# Nanobody design against a putative Bacillota transcriptional regulator

The target is a putative transcriptional regulator from Bacillota, possibly a single domain of the protein.

Target sequence: MEELVTNLKAIADANRLKLLALLLNKDYCVKALAKELEISESAVSQHLKKLREAGLVIGIKKGYWVHYSAKDEKLVTLADKLKNLSSFVDHQDNSCCKNQ

Starting nanobody: EVQLVESGGGVVQPGGSLRLSCAASGFPVSSSKMYWYRQAAGIERELIASITTDGETNYVDSVKGRFTISRDNSENTMYLQMNSLRAEDTGLYYCAKIILTLNLDGGLYILLYVVWGQGTLVTVSS

Here is the predicted structure of the unmutated complex.
């Protein structure tokens, strides 16, 4: 639960969601991401830092440039946890308002 | 409406080959990164191969050099060619696609989930 909330907080931003959507399909460098989102490279780098600290993306040096990738296994895990939230309620024993 | 259907599994001897197919509907296979997973009995499913929209492939070490992921855009199908099969390759094989959709026009919503196929069984035994 706590890891789930941390991951959700990391993606709760329009630009970070767009970055993650781009990185799900192929790798990008900061300059390419800035062009796609029409924001500064500094802003992209700050967003990528938050995603990286949450374990959702990784940077890999390819020559002079750092290319970023989404961490696929982390995203599959996050998706599975989100899918299972509705089953969380099915395991309740009794109403908390019944003192019987 | 996005659907994935695997086929091509079967029983083979060690050292044999199989080609698995993943027929996609509801989206072009060229438009998405796609994955092959496998699951042996009693353990969690394992990512074994992926292919990006620009055709870049990645493999886990245990299959590298033996398995090849590819796609045929005209058939809207992804493939996994499996050569030099070993007993430890036995399991259910799934193709998968991660869905991340956002709508920013006035009804902002985010949808994150994985579409899995039903799986196709591969058994490697002598």
């Amino acid at each position: 639960m706590e890891e789930l909330v941390t991951n959700l907080k990391a993606i709760a931003d329009a630009n970070r969601l767009k970055l993650l959507a781009l990185l799900l399909n192929k790798d990008y460098c900061v300059k390419a991401l800035a062009k796609e989102l029409e924001i500064s490279e500094s802003a992209v780098s700050q967003h990528l830092k938050k995603l990286r600290e949450a374990g959702l993306v990784i940077g890999i040096k390819k020559g002079y440039w750092v290319h970023y990738s989404a961490k696929d296994e982390k995203l599959v895990t996050l998706a599975d946890k989100l899918k299972n939230l509705s089953s969380f309620v099915d395991h309740q024993d009794n109403s908390c308002c019944k003192n019987q | 409406e996005v659907q994935l259907v695997e086929s091509g599994g079967g029983v083979v001897q060690p050292g044999g080959s199989l080609r698995l197919s993943c027929a996609a509907s509801g989206f072009p296979v060229s438009s998405s990164k796609m994955y092959w997973y496998r699951q042996a009995a009693g353990i969690e499913r394992e990512l074994i191969a992926s292919i990006t929209t620009d055709g870049e492939t990645n493999y886990v070490d245990s299959v590298k050099g033996r398995f090849t992921i590819s796609r045929d855009n005209s058939e809207n199908t992804m493939y996994l060619q499996m050569n030099s099969l070993r007993a430890e390759d036995t399991g259910l094989y799934y193709c998968a696609k991660i869905i991340l959709t956002l709508n920013l026009d006035g009804g902002l919503y985010i949808l994150l989930y994985v579409v899995w196929g039903q799986g196709t069984l591969v058994t490697v035994s002598s």

The site is mostly helical. Its hydrophobic residues include Leu17, Leu20, Leu24, Val76, Leu78 and Leu82, and its polar ones include Asn25, Lys26, Asp27, Lys62 and Asp72. Numbering is sequential along each chain and follows no antibody scheme.

Every structure and effect on binding here comes from computational prediction, and none is measured. Each step edits the parent sequence, meaning the best nanobody so far, and is compared with it.

## The polar edge and central helices

Step 1 changes binder tyrosine 35 to lysine and aspartate 54 to glutamine. Tyr35 lies against target Asp72 and hydrogen-bonds to it, while Asp54 touches target Lys26. The pair is predicted to be strongly deleterious. No reliable pose emerges, but lysine may be a poor substitute for the ring and hydroxyl despite its complementary charge.

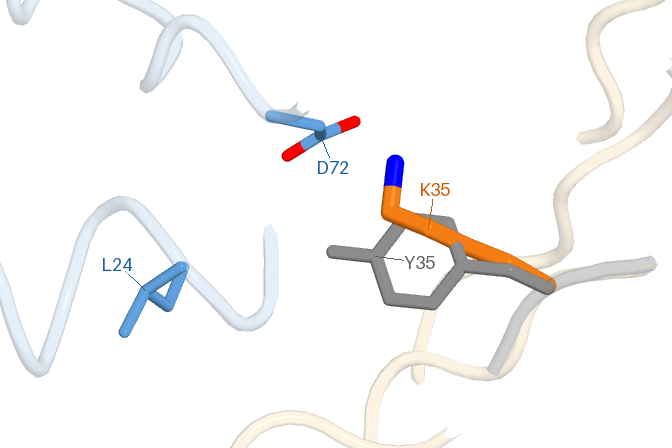
Tyrosine 35 to lysine, overlaid on the parent pose, with the old side chain gray, the new one orange and target Leu24 and Asp72 blue. Dashes in these pictures mark polar contacts in a single prediction; some don't hold up in repeat predictions, and the text doesn't count them.

Step 2 changes aspartate 54 to tryptophan and valine 114 to threonine, replacing residues that contact target Lys26 and Val76, respectively. This is also predicted to be strongly deleterious, and the binder's placement becomes uncertain. Losing an acid beside a lysine or adding a hydroxyl to a hydrophobic contact could be responsible.

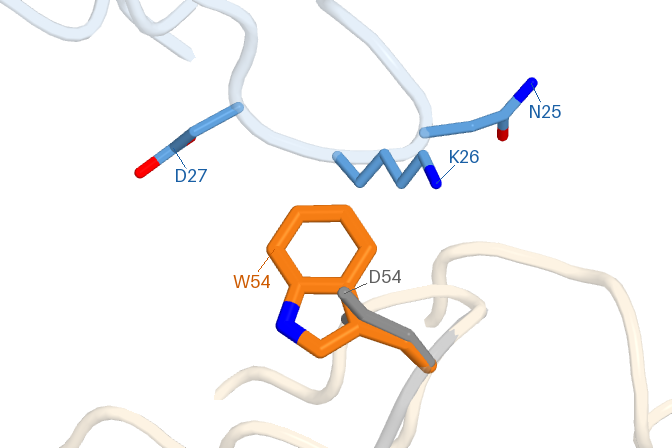
Aspartate 54 to tryptophan, overlaid on the parent pose beside target Asn25, Lys26 and Asp27.

Step 3 changes threonine 52 to serine and leucine 100 to threonine. Thr52 grazes target Asn25 and Lys26, whereas Leu100 nestles among target Leu20, Ala21 and Leu24. Together the edits are predicted to be strongly deleterious. There is no dependable structure, although a short polar residue at 100 would probably cover that hydrophobic patch poorly.

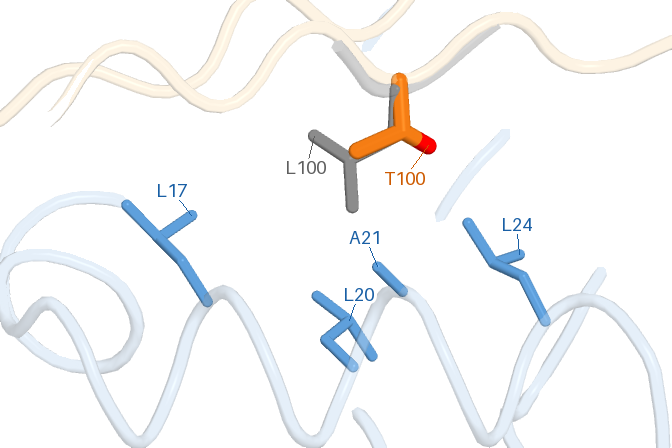
Leucine 100 to threonine, overlaid on the parent pose near target Leu17, Leu20, Ala21 and Leu24.

Step 4 changes threonine 53 to isoleucine and valine 114 to isoleucine. Thr53 hydrogen-bonds to the backbone of target Asn25 through both backbone and side chain, and Val114 meets target Val76. The combination is predicted to be strongly deleterious, with no trustworthy pose. The missing hydroxyl at 53 and the extra bulk at 114 are both plausible causes.

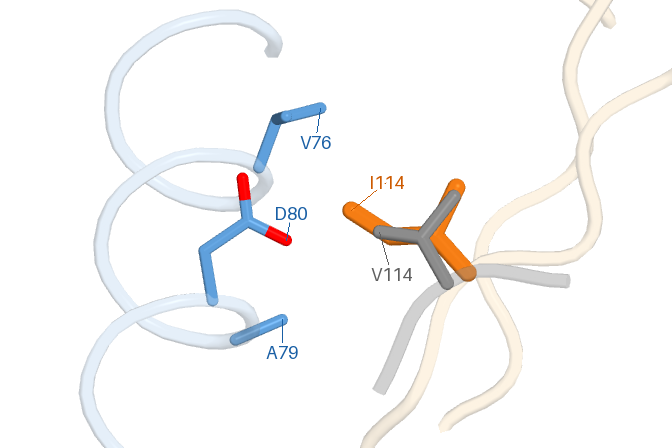
Valine 114 to isoleucine, with target Val76, Ala79 and Asp80.

Step 5 changes isoleucine 110 to valine where CDR3 rests on target Leu17. The edit is predicted to be neutral, so the starting design remains the parent sequence. Valine keeps the contact, suggesting that the extra methyl group contributes little.

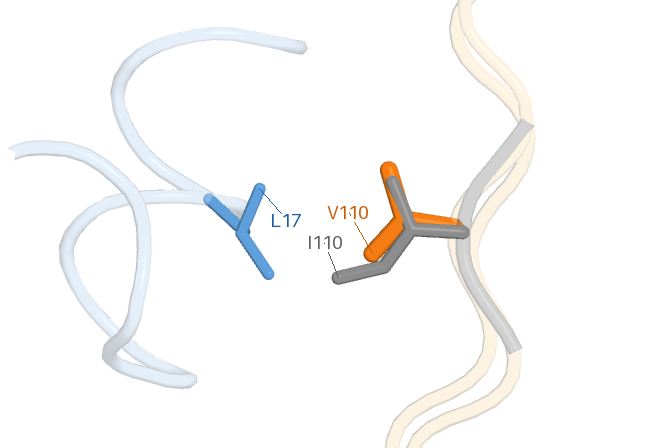
Isoleucine 110 to valine, beside target Leu17.

## CDR2 and the target loop

Step 6 changes glutamate 56 to lysine. Glu56 forms a salt bridge with target Lys62 and also lies close to target Asp27. The reversal is predicted to be beneficial and is carried forward. Lys56 bridges to Asp27, so turning that repulsion into attraction apparently outweighs the lost pairing.

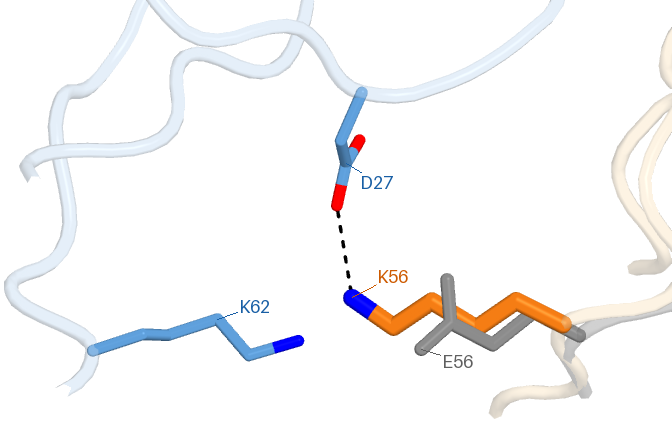
Glutamate 56 to lysine, with target Asp27 and Lys62.

Step 7 changes threonine 52 to alanine and leucine 104 to glutamate. In the current parent, Thr52 contacts target Lys26 and Leu104 skims target Ala14. Predicted to be beneficial, the pair joins the parent sequence. Ala52 retains its contact, and Glu104 just reaches target Lys18. Charge attraction may help, but neither edit is tested alone.

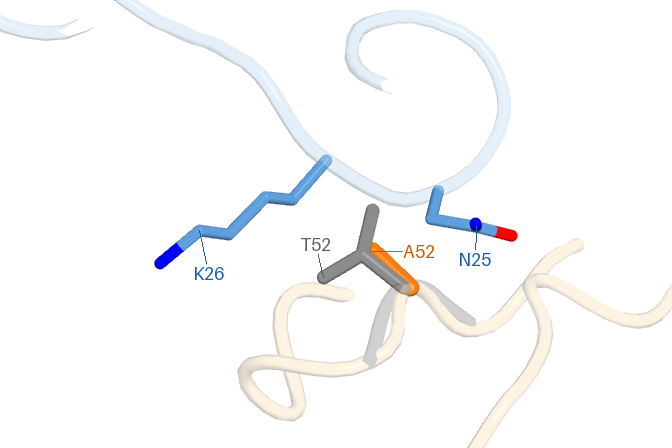
Threonine 52 to alanine, beside target Asn25 and Lys26.

## The hydrophobic face and its borders

Step 8 changes tyrosine 35 to isoleucine and leucine 100 to phenylalanine. Tyr35 hydrogen-bonds to target Asp72, and Leu100 covers target Leu17, Leu20, Ala21 and Leu24. The result is predicted to be deleterious. Both positions keep their neighbours, and the framework gains contact with target Val76, but the hydrogen bond disappears. That loss, or a poorer fit of the ring at 100, may explain the decline.

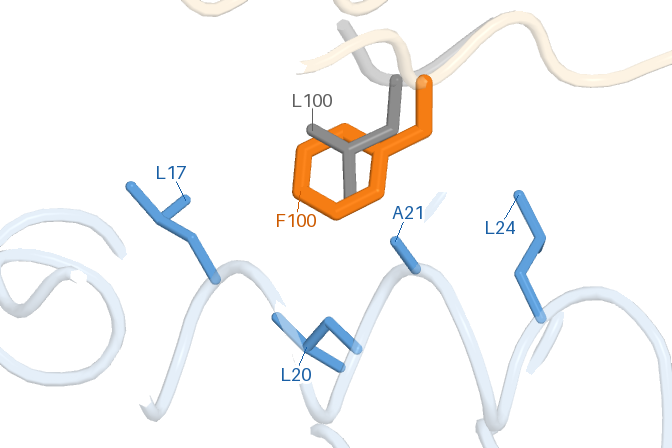
Leucine 100 to phenylalanine, among target Leu17, Leu20, Ala21 and Leu24.

Step 9 changes leucine 112 to lysine and tyrosine 113 to isoleucine. Leu112 sits against target Leu78, Ala79 and Leu82, while Tyr113 only brushes Ala79. These edits are predicted to be strongly deleterious, leaving no well-defined complex. Burying a charge among leucines is the likelier cause.

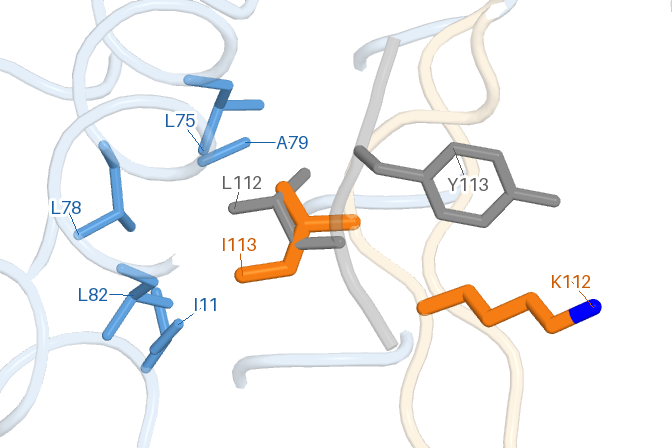
Leucine 112 to lysine and tyrosine 113 to isoleucine, near target Leu78, Ala79 and Leu82.

Step 10 changes alanine 52 to asparagine and leucine 108 to glycine. Ala52 touches target Lys26, and Leu108 has no consistent partner. The pair is predicted to be neutral and is not kept. Asn52 preserves the contact, although binder Leu100 loses target Leu24. Both edited positions appear fairly tolerant.

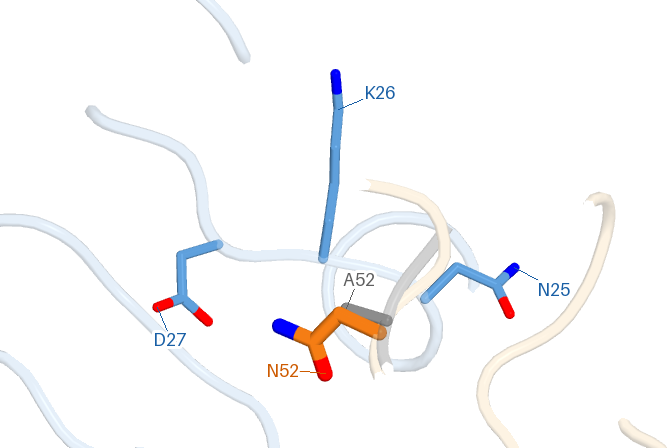
Alanine 52 to asparagine, beside target Asn25, Lys26 and Asp27.

Step 11 again changes isoleucine 110 to valine, with Ile110 now touching target Ile11. It is again predicted to be neutral and is set aside. Val110 contacts target Leu17 instead, apparently an even hydrophobic exchange.

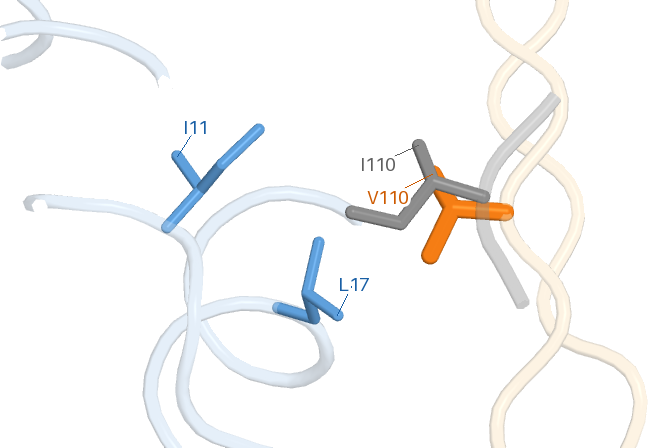
Isoleucine 110 to valine, with target Ile11 and Leu17.

Step 12 changes asparagine 58 to lysine and leucine 112 to phenylalanine. Asn58 makes no lasting contact, while Leu112 meets target Leu78, Ala79 and Leu82. The combination is predicted to be beneficial and becomes the parent sequence. Lys58 forms a salt bridge with target Asp27 and a hydrogen bond to target Ser69. Phe112 keeps leucine's partners and reaches target Ile11.

Elsewhere, binder Ile98 gains target Leu75, binder Tyr37 shifts from target Glu73 to Val76, and binder Lys33 loses a backbone hydrogen bond to target Asn25. Charge pairing and fuller packing could each contribute to the gain.

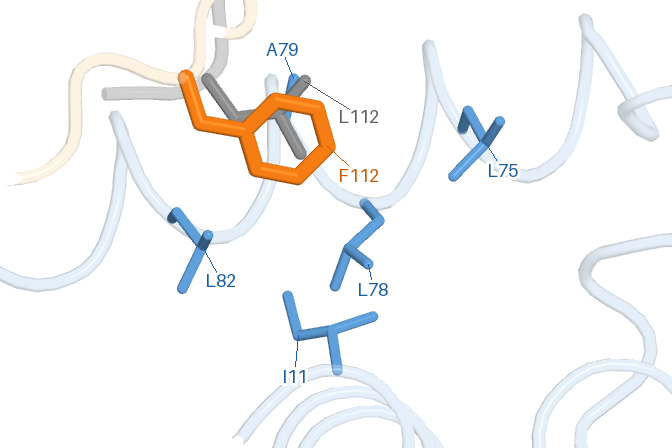
Leucine 112 to phenylalanine, among target Ile11, Leu75, Leu78, Ala79 and Leu82.

## CDR1 and CDR3 across the site

Step 13 changes serine 32 to alanine, leucine 102 to isoleucine and phenylalanine 112 to leucine. Ser32 grazes target Asn25, Leu102 touches target Leu17, and Phe112 spans target Ile11, Leu78, Ala79 and Leu82. The set is predicted to be deleterious. Ile102 adds target Lys18, but Leu112 misses Ile11, and binder Ile98 and Lys58 lose target Leu75 and Ser69, respectively. Reduced packing around 112 may be the cost.

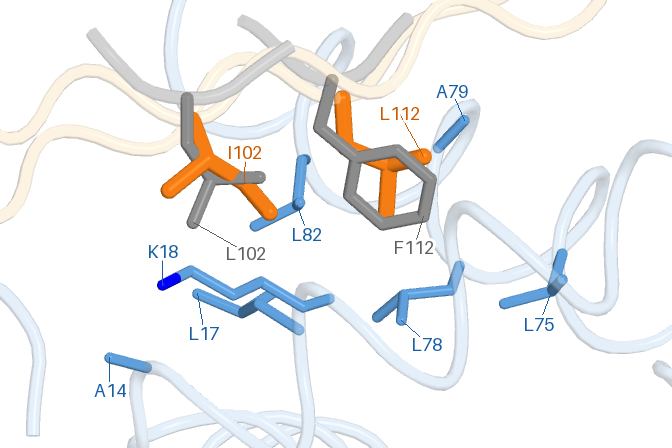
Phenylalanine 112 to leucine and leucine 102 to isoleucine, with target Leu17, Lys18, Leu78 and Leu82.

Step 14 changes lysine 33 to methionine, serine 50 to histidine and leucine 102 to tyrosine. Lys33 lies along target Leu24 and Asn25 and bridges to target Asp72, which Ser50 scarcely reaches. Leu102 contacts target Leu17. The outcome is predicted to be strongly deleterious. Met33 keeps the packing without the salt bridge, His50 hydrogen-bonds to Asp72, and Tyr102 moves to target Lys18 and Ala21. The new hydrogen bond may not compensate for the lost charge pair and Leu17 contact.

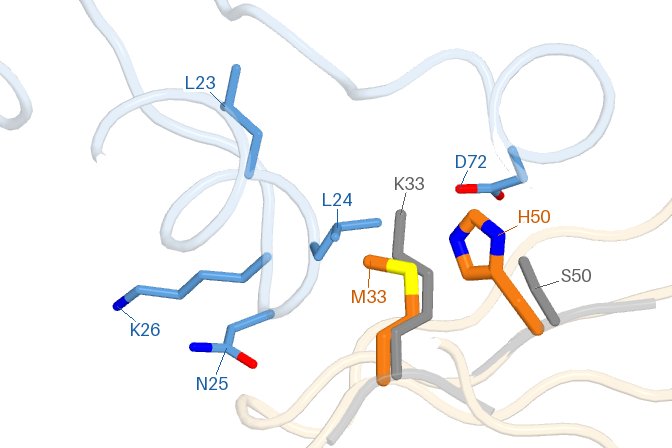
Lysine 33 to methionine and serine 50 to histidine, near target Leu24, Asn25 and Asp72.

Step 15 changes valine 114 to tryptophan, at the contact with target Val76. On its own, this edit is predicted to be strongly deleterious. No credible pose results, plausibly because the indole is too large to fit against the helix.

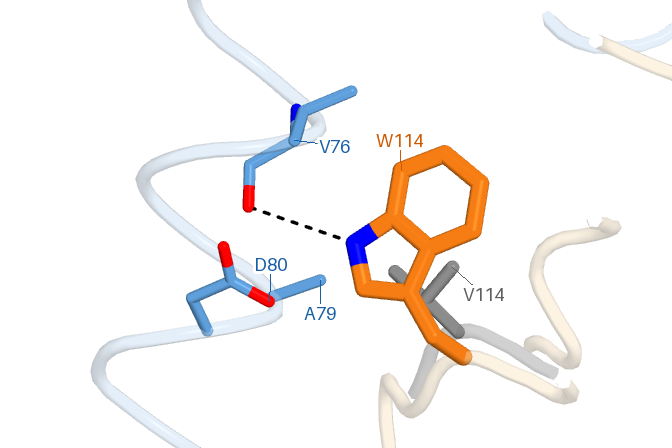
Valine 114 to tryptophan, with target Val76, Ala79 and Asp80.

Step 16 changes valine 29 to isoleucine, glutamate 104 to leucine and phenylalanine 112 to leucine. Val29 has no stable partner, Glu104 brushes target Lys18, and Phe112 occupies the patch around target Leu78. Together they are predicted to be deleterious. Leu104 touches target Ala14, while Leu112 loses target Ile11 and Leu82. This again suggests a preference for phenylalanine without isolating it.

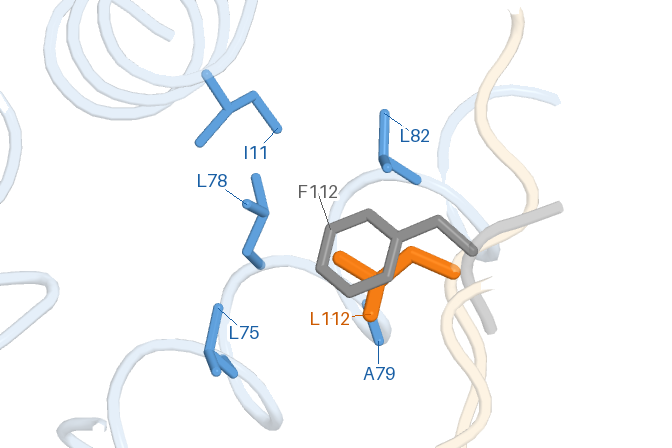
Phenylalanine 112 to leucine, among target Ile11, Leu75, Leu78, Ala79 and Leu82.

Step 17 changes serine 32 to asparagine and tyrosine 113 to methionine. The old residues lightly touch target Asn25 and Ala79, respectively. The pair is predicted to be strongly deleterious. Both light contacts persist, and target Leu75 trades binder Ile98 for Phe112. These small shifts do not explain so large a drop.

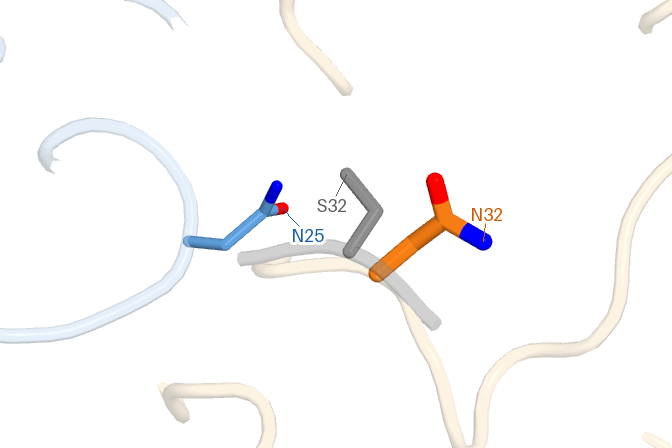
Serine 32 to asparagine, beside target Asn25.

Step 18 changes serine 32 to glycine, leucine 102 to isoleucine and isoleucine 110 to valine. Ser32 skims target Asn25, and the other two rest on target Leu17. This set is predicted to be beneficial and is kept. Ile102 and Val110 both hold Leu17, Ile102 adds target Lys18, and binder Lys33 gains a hydrogen bond between its backbone and that of target Leu24. Glycine's flexibility may permit that bond, although the three edits cannot be separated.

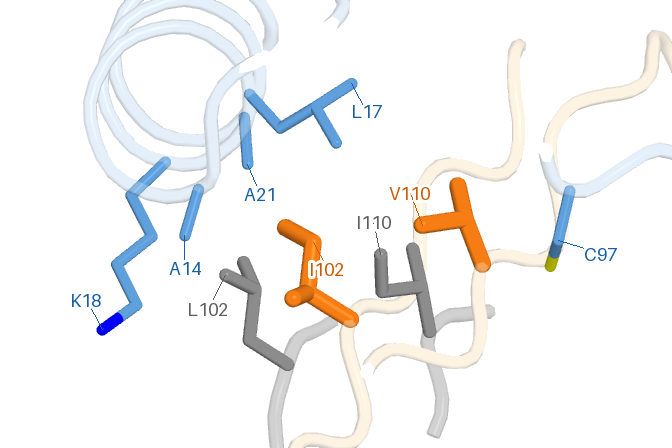
Leucine 102 to isoleucine and isoleucine 110 to valine, near target Ala14, Leu17, Lys18 and Ala21.

## The whole interface

Step 18 gives the best design overall, predicted to be a large improvement on the start.

Final nanobody: EVQLVESGGGVVQPGGSLRLSCAASGFPVSSGKMYWYRQAAGIERELIASIATDGKTKYVDSVKGRFTISRDNSENTMYLQMNSLRAEDTGLYYCAKIILTINEDGGLYVLFYVVWGQGTLVTVSS

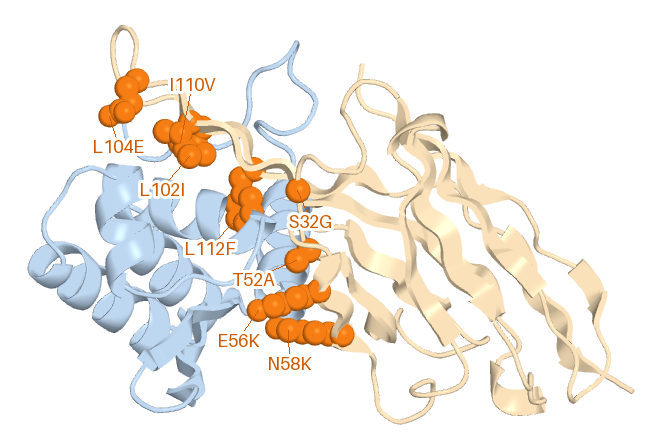
The final complex, with the target pale blue, the binder pale orange and side chains that differ from the start as orange spheres.

The predictions favor a hydrophobic CDR3 over the target's helices: aliphatic side chains at binder positions 98, 100, 102 and 110, phenylalanine at 112 and a compact valine at 114.

Around this core, they favor matched polar groups. Binder Lys33 and Tyr35 engage target Asp72, binder Thr53 bonds to the backbone of target Asn25, and binder Glu104 ends in a salt bridge with target Lys18. Positive charge in CDR2 suits target Asp27. In the final model, binder Lys58 supplies that bridge, while binder Lys56 sits near the like-charged target Lys62.

The predictions disfavor tryptophan at binder position 114 and prefer lysine to glutamate at 56. With less certainty, because the edits come in combinations, they also argue against polar or charged residues at 100 and 112, enlarging residue 32, and replacing binder Lys33, Tyr35, Thr53, Asp54 or Tyr113.